# Side-chain replacements in a nanobody designed against a NIPSNAP family protein

The target was a NIPSNAP family containing protein from Pseudomonadota.

Target sequence: MINQLRIYEIFEPNKAAFHARFRDHAMRIMKRYGFELVGMWEAQSAQRLEFVYILAWPDLETKNRSWAAFMADEEWSEIKRASRACHGDLVGVIEDRIMTPTDYAPRTGTA

Starting nanobody, numbered sequentially along the chain: EVQLVESGGGLVQPGRSLTLSCAASGFTIDDYWMGWYRQAPGKQRELVAAIRGIIPYYADSVKGRFTISRDNAKNSIYLQMNSLRPEDTALYYCAARLSWFSPEPDYWGQGTQVTVSS

Predicted structure:
Amino acid sequence: MINQLRIYEIFEPNKAAFHARFRDHAMRIMKRYGFELVGMWEAQSAQRLEFVYILAWPDLETKNRSWAAFMADEEWSEIKRASRACHGDLVGVIEDRIMTPTDYAPRTGTA
Amino acid sequence: EVQLVESGGGLVQPGRSLTLSCAASGFTIDDYWMGWYRQAPGKQRELVAAIRGIIPYYADSVKGRFTISRDNAKNSIYLQMNSLRPEDTALYYCAARLSWFSPEPDYWGQGTQVTVSS
């Protein structure tokens, strides 16, 4: 089991449009391709506003296949295209980290 | 209420095939990692295969031999087991897991016995 940390730069003028697209479209389409969203947060740093989410995967191969399928999805592609036409890019810099649970970390359950 | 009902187990010779079925009721399988686990006598229960959406996962020991599938209209999953070996002998459980962070699946079936013997 692995986790994937996603950090999106997002922009105050389009924050509502970003959240609407993620909440109403991205999450639903992600489920089609086996995505497990563990949690989602807004975060503010001195430099930028961020949307942070964590995914869980059984292994790296499954993550790669699911992401490739999600990014090739025609409905998602059209939603991104339409959104960019109305609002410009809703997401700036994307940070992406693959994480492995430590065997000594405090947890609510066992692995 | 929630139920997972397995079927299709039995006694087969090495090299043969079986198909296991699991019908879910009381919930829809759409949001779950639906999976097959197995437990041989005196062994720990192990994950064999799982599926969420259209994306499958397989343990290394069964890759290329077993195929998991789902039928949302029947709220069911299946395990096609080919090229069976004596080492595949176990009680096979259907299970539903909402999250990989949970230590155990949320729901379990009663199990169906698969015995691979000459």
């Amino acid at each position: 089991m692995i986790n994937q940390l996603r950090i999106y730069e997002i922009f105050e003028p389009n924050k509502a449009a970003f959240h609407a697209r993620f909440r109403d479209h991205a999450m639903r389409i992600m489920k089609r391709y086996g995505f497990e969203l563990v949690g989602m947060w807004e975060a503010q740093s001195a430099q930028r506003l961020e949307f942070v989410y964590i995914l869980a995967w059984p292994d790296l191969e499954t993550k790669n296949r699911s992401w490739a399928a999600f990014m090739a999805d025609e409905e998602w592609s059209e939603i991104k295209r339409a959104s960019r036409a109305c609002h410009g890019d809703l997401v700036g810099v994307i940070e992406d980290r693959i994480m492995t649970p430590t065997d000594y970390a405090p947890r609510t359950g066992t692995a | 209420e929630v139920q997972l009902v397995e079927s299709g187990g039995g006694l087969v010779q090495p090299g043969r095939s079986l198909t296991l079925s699991c019908a879910a009721s009381g919930f829809t399988i759409d949001d779950y990692w639906m999976g097959w686990y197995r437990q041989a006598p005196g062994k720990q229960r192990e994950l064999v295969a799982a599926i969420r959406g259209i994306i499958p996962y397989y343990a290394d020991s069964v890759k290329g031999r077993f195929t998991i599938s789902r039928d949302n209209a029947k709220n069911s999953i299946y395990l096609q087991m080919n090229s069976l070996r004596p080492e595949d002998t176990a009680l096979y459980y259907c299970a539903a897991r909402l999250s990989w962070f949970s230590p155990e699946p949320d729901y379990w079936g009663q199990g169906t016995q698969v015995t691979v013997s000459s």

All structures, and every gain, loss or lack of change in binding, were computational estimates rather than measurements.

(1) P103Y was predicted to weaken affinity for the target relative to the starting design. The CDR3 proline had only grazed target T110, and the tyrosine variant could not be placed reliably, so its contacts were unknown. Proline may have mattered by restricting the shape of the loop, and it was retained.

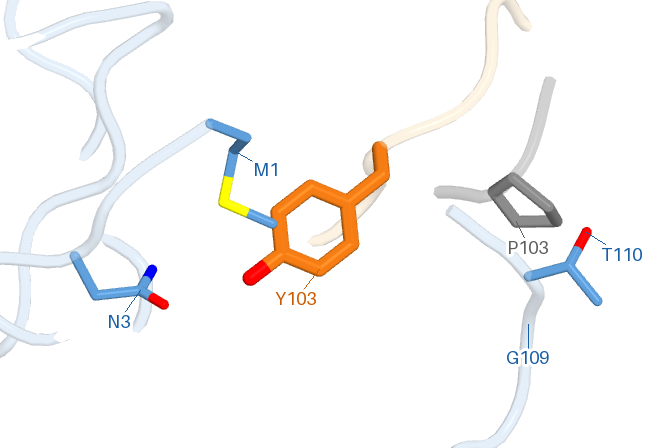
P103Y laid onto the earlier design's pose, with the old side chain in gray, the new one in orange and target M1, N3, G109 and T110 in blue. In every panel, a dashed line is a polar contact in that particular model; the text goes by what most predictions agree on, which may be fewer bonds.

(2) Introducing S99T left predicted affinity about the same. Serine and threonine at this CDR3 position each formed a hydrogen bond with target E36. Both carry a hydroxyl, and the extra methyl group apparently added little. Serine stayed.

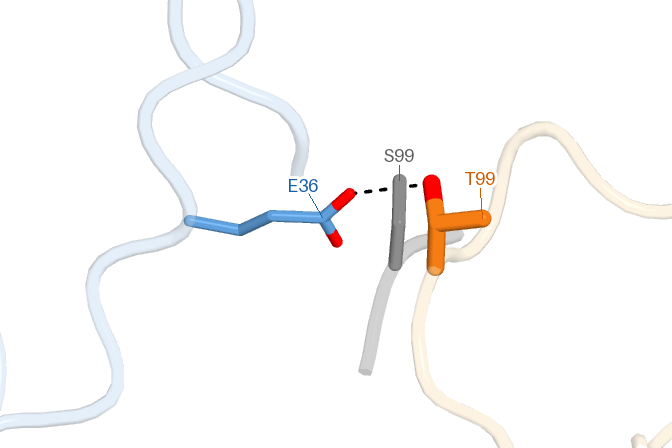
S99T beside target E36.

(3) With L98G, binding was expected to increase over the starting design. This CDR3 residue made only marginal contact with target E36 before and after, so the contacts did not explain the gain. Glycine permits backbone angles unfavorable for leucine and may have let the loop settle more comfortably. This became the best design so far.

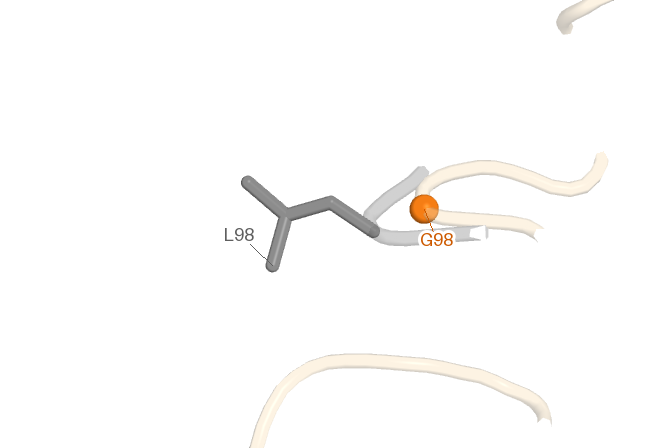
L98G, with no target residue close enough to be drawn.

(4) For Y57H, the prediction was enhanced binding. The CDR2 tyrosine had rested against target loop residues P58 and D59. Histidine kept the P58 contact, gave up D59 and formed a hydrogen bond with T62 in a target helix, suggesting that the smaller polar ring suited this site. The replacement was carried forward with L98G.

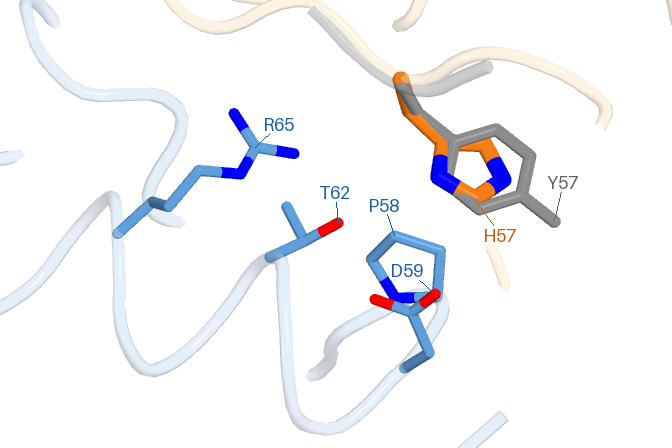
Y57H with target P58, D59, T62 and R65.

(5) H57M left modelled affinity close to that of the best design so far. Methionine still lay against target P58 but lost the hydrogen bond to T62. That bond therefore seemed dispensable, and the earlier gain may have owed as much to removing the bulky tyrosine ring. Histidine was kept.

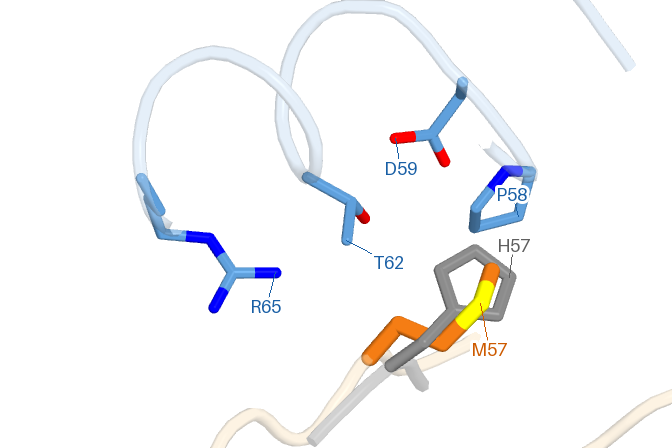
H57M with target P58, D59, T62 and R65.

(6) Introducing S102W into CDR3 made no appreciable difference to predicted affinity. Serine had scarcely reached target R107, whereas tryptophan spread across R107, T108 and G109. Binder W33 also gained contact with target G34, but binder K63 lost its salt bridge to target E61 and binder P103 lost contact with R107. These changes may have offset one another, and the replacement was not adopted.

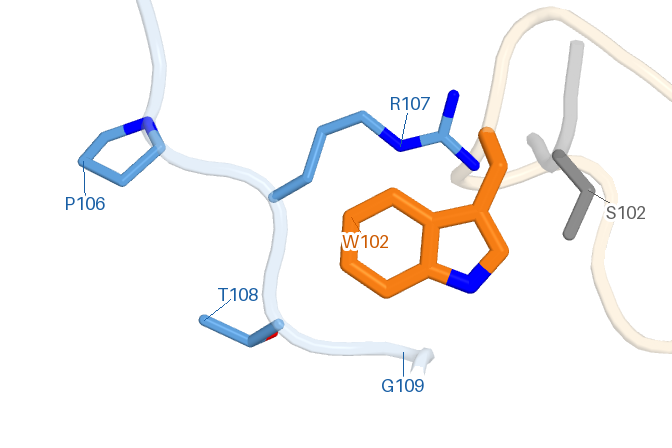
S102W alongside target P106, R107, T108 and G109.

(7) With D30Y, binding was expected to stay level with the best design so far. In CDR1, tyrosine leaned against target K31, which aspartate had only brushed. At target R107, a hydrogen bond from the backbone of binder F101 appeared while the contact with binder P103 disappeared. With no net benefit, aspartate remained.

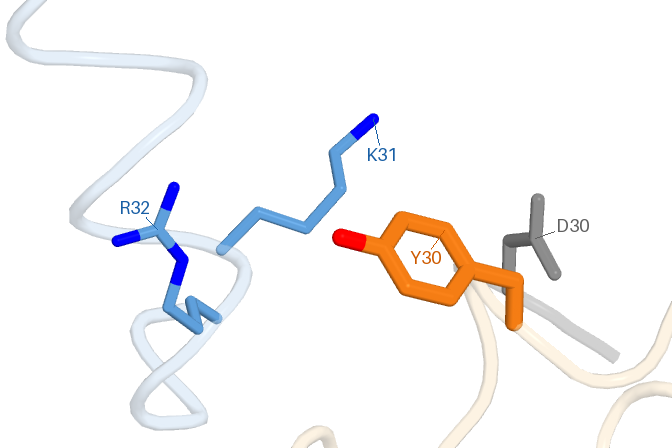
D30Y near target K31 and R32.

(8) For I55Y, the prediction was greatly reduced binding. The CDR2 isoleucine had fitted against target helix residues Y33 and S66, and no dependable pose emerged for the variant. A large aromatic ring may not have fitted that space, although this remained conjecture. Isoleucine was retained.

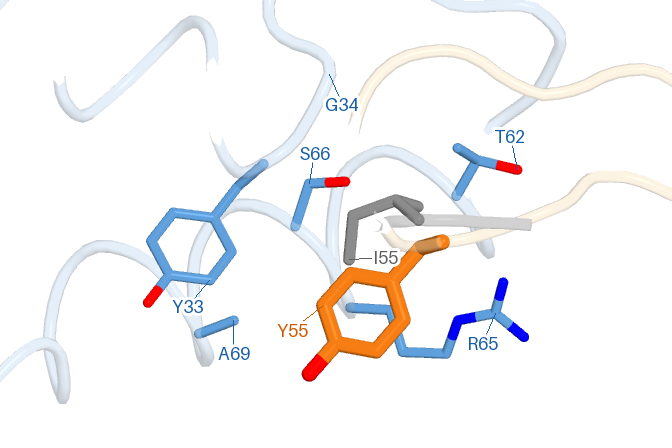
I55Y among target Y33, G34, T62, R65, S66 and A69.

(9) W100I left computed affinity essentially as it was. The CDR3 tryptophan had contacted target W57 and P58, while isoleucine contacted M1, A56 and P58 and preserved the backbone hydrogen bond to E36. Binder W33 gained a hydrogen bond to target E36, and binder P103 lost contact with target R107. A branched aliphatic group apparently served this largely nonpolar patch about equally well, but was not carried forward.

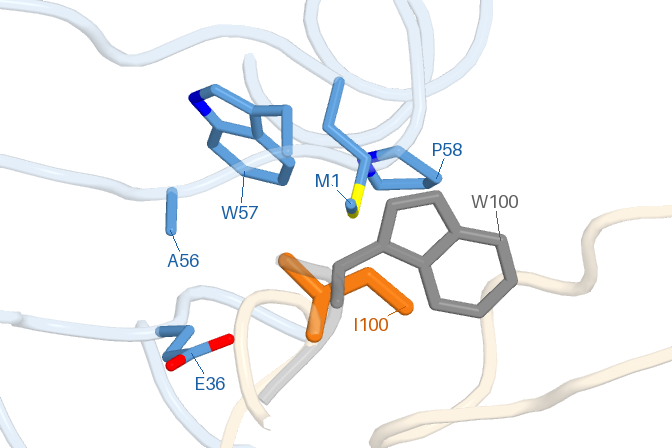
W100I with target M1, E36, A56, W57 and P58.

(10) Introducing F101D sharply decreased predicted affinity. The CDR3 phenylalanine had lain against target M1, N3 and P101, but the variant's binding geometry was too uncertain to assign contacts. One possible cause was the cost of partly burying a negative charge without a compensating partner. The design was set aside.

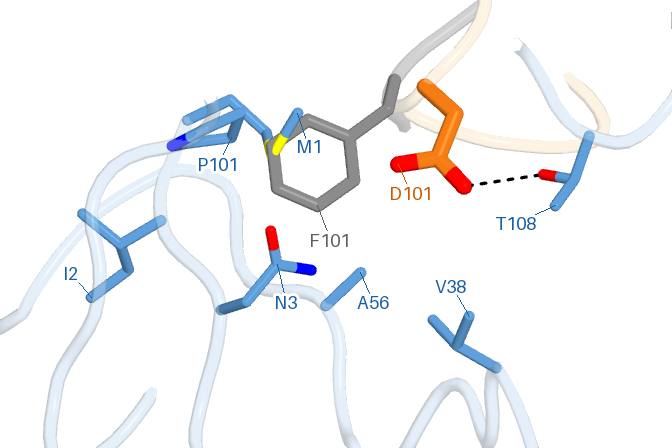
F101D with target M1, I2, N3, V38, A56, P101 and T108.

(11) With P103D, binding was expected to fall far below that of the best design so far. Proline had rested against target R107, and aspartate formed a salt bridge with it. Binder D31 also gained contact with target K31, and hydrogen bonds appeared between the binder F101 backbone and R107 and between binder S102 and the target T108 backbone. These additions did not explain the decline. Taken with P103Y, the result suggested a structural role for the proline, which was kept.

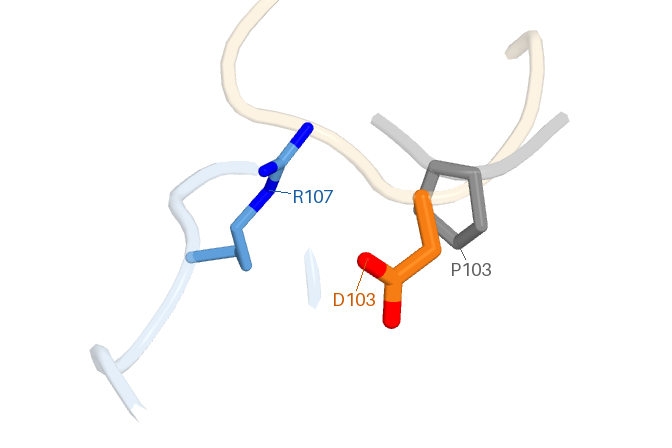
P103D beside target R107.

(12) For I54Q, the prediction was little change in binding. Glutamine preserved the backbone-to-backbone hydrogen bond between this CDR2 position and target R32 but lost isoleucine's contact with target Y33. Binder P103 also parted from target R107. The side chain at position 54 appeared to contribute little, and isoleucine stayed.

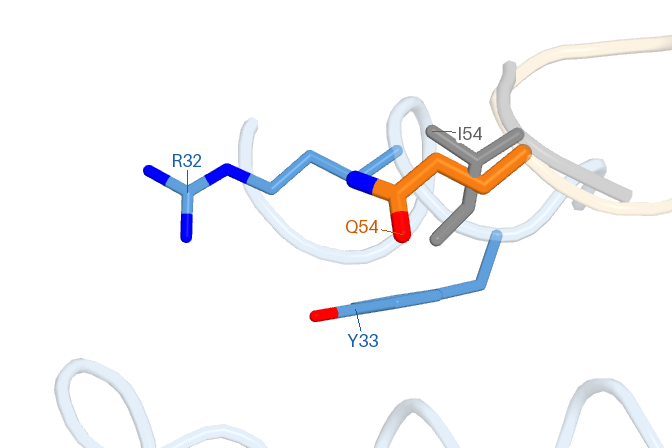
I54Q next to target R32 and Y33.

(13) I55V weakened modelled affinity for the target. Valine, one carbon smaller than isoleucine, still touched target Y33 but no longer reached S66. Since the larger tyrosine had also fared poorly, this site seemed to require a closely matched nonpolar shape. The replacement was dropped.

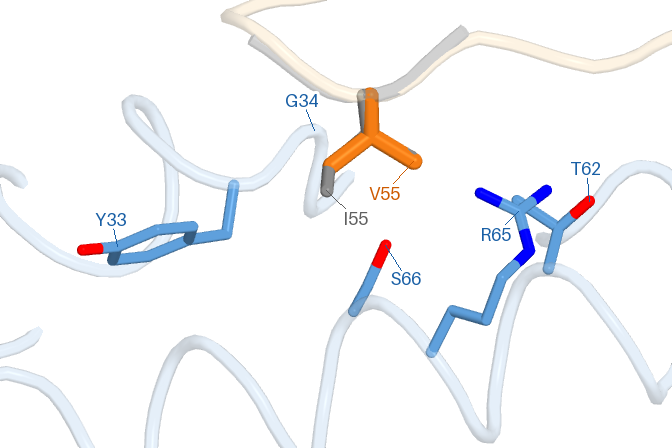
I55V among target Y33, G34, T62, R65 and S66.

(14) Introducing F101N greatly increased predicted affinity. Asparagine exchanged the ring's contacts with target M1, N3 and P101 for a hydrogen bond to N3, in a target strand. Elsewhere, binder W33 gained contact with target G34, and binder K63 lost its salt bridge to target E61. The contrast with the similarly sized aspartate suggested a preference for a neutral amide, which can both donate and accept hydrogen bonds. F101N joined Y57H+L98G in the best design so far.

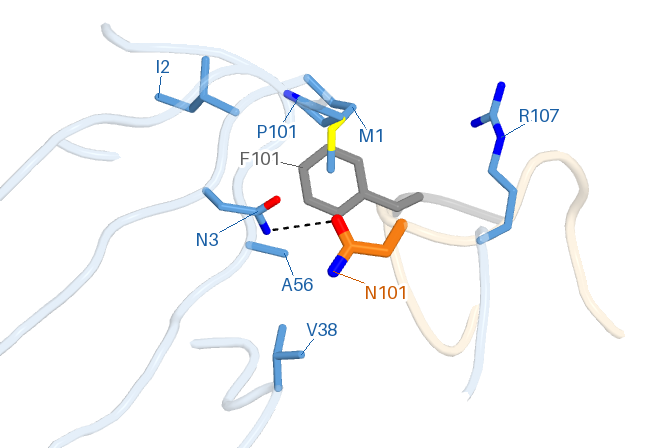
F101N with target M1, I2, N3, V38, A56, P101 and R107.

(15) With W100M, binding was expected to decrease. Tryptophan now covered target M1, A56, W57 and P58, whereas methionine kept only W57, P58 and the backbone hydrogen bond to E36. Binder K63 regained its salt bridge to target E61, and binder W33 lost contact with target G34. The tolerated isoleucine had reached M1 and A56, so losing those contacts may have mattered, although that design had predated F101N. Tryptophan was retained.

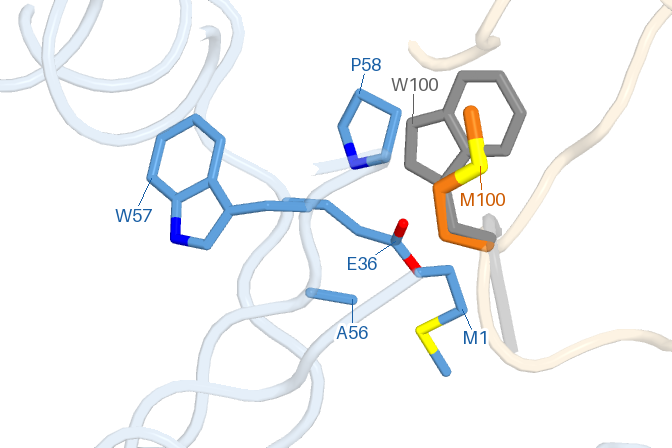
W100M with target M1, E36, A56, W57 and P58.

(16) For I54V, the prediction was essentially unaltered binding. Valine maintained both the main-chain hydrogen bond with target R32 and the contact with target Y33. The shortening that had been costly at binder position 55 was thus tolerated at its neighbor, though it was not adopted.

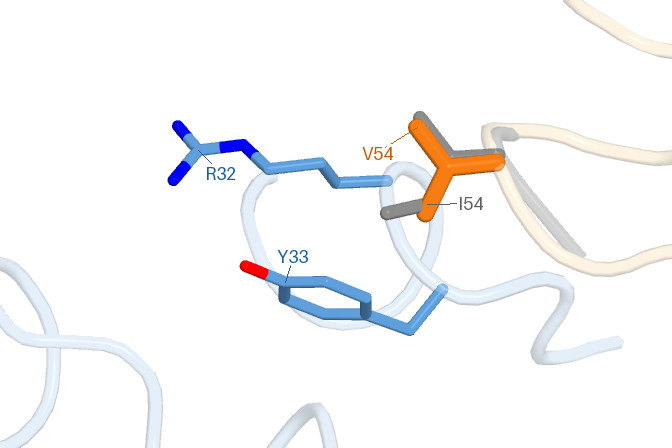
I54V next to target R32 and Y33.

(17) G53W severely weakened predicted affinity. The CDR2 glycine had made only glancing contact with target K31, R32 and G34, while tryptophan pressed against K31 and R32. Binder I54 lost its backbone hydrogen bond with R32, and binder W33 and I55 lost contact with target G34 and S66, respectively. The added bulk probably pushed the loop out of position, and glycine was kept.

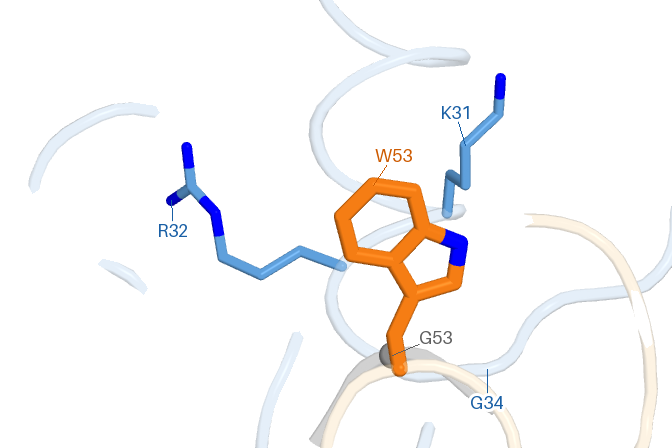
G53W with target K31, R32 and G34.

(18) Introducing I54L left computed affinity about unchanged. Leucine reproduced the backbone hydrogen bond with target R32 and the contact with target Y33. As with glutamine and valine, the result was consistent with a position that acted mainly through its backbone. Isoleucine remained.

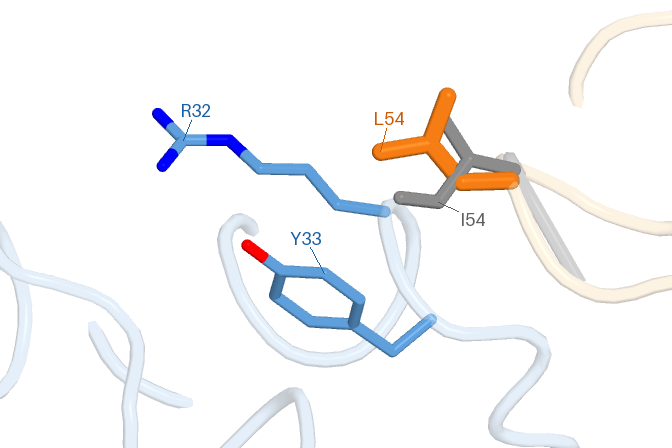
I54L next to target R32 and Y33.

The best design overall carried Y57H+L98G+F101N. It was predicted to bind far better than the starting nanobody, and its interface was modelled with confidence.

Final sequence: EVQLVESGGGLVQPGRSLTLSCAASGFTIDDYWMGWYRQAPGKQRELVAAIRGIIPHYADSVKGRFTISRDNAKNSIYLQMNSLRPEDTALYYCAARGSWNSPEPDYWGQGTQVTVSS

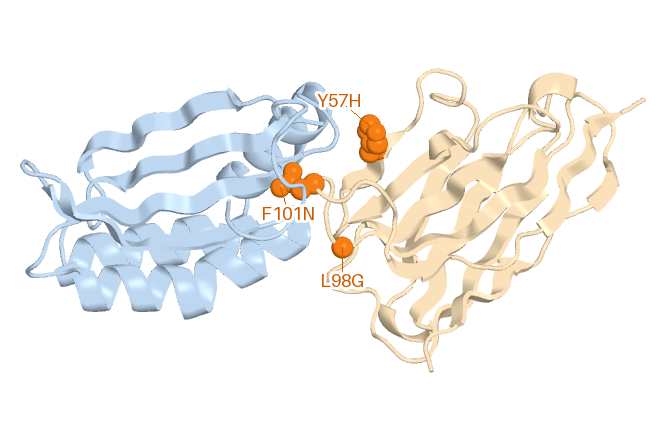
The whole final complex, with the target in pale blue, the binder in pale orange and the side chains that differ from the start as orange spheres.

The predictions favored an interface carried mainly by CDR2 and CDR3, supported in CDR1 by a salt bridge from D31 to target K31 and by W33 against target G34 and P58. In CDR2, they favored glycine over a bulky residue at 53, isoleucine at 55 against target Y33 and S66, and histidine or methionine over tyrosine at 57 beside target P58. Position 54 accepted aliphatic or amide side chains, all of which preserved its backbone bond to target R32. Binder R52, bonded to the target F35 backbone, and binder P56, whose backbone bonded to target R65, were not varied.

In CDR3, the predictions favored glycine at 98, a neutral amide at 101 facing target N3, and proline at 103 beside target R107. Either small hydroxyl side chain served at 99 opposite target E36. Position 100 suited a hydrophobic group on the patch around target M1, A56 and P58, with tryptophan matched by isoleucine in one background and preferred to methionine in another.

The changes to avoid, by these predictions, were bulk at 53, a shorter or large aromatic side chain at 55, a negative charge at 101 and loss of the proline at 103. Aromatic groups at 30 and 102 added contacts without improving expected binding, and even a new salt bridge did not make up for replacing the proline.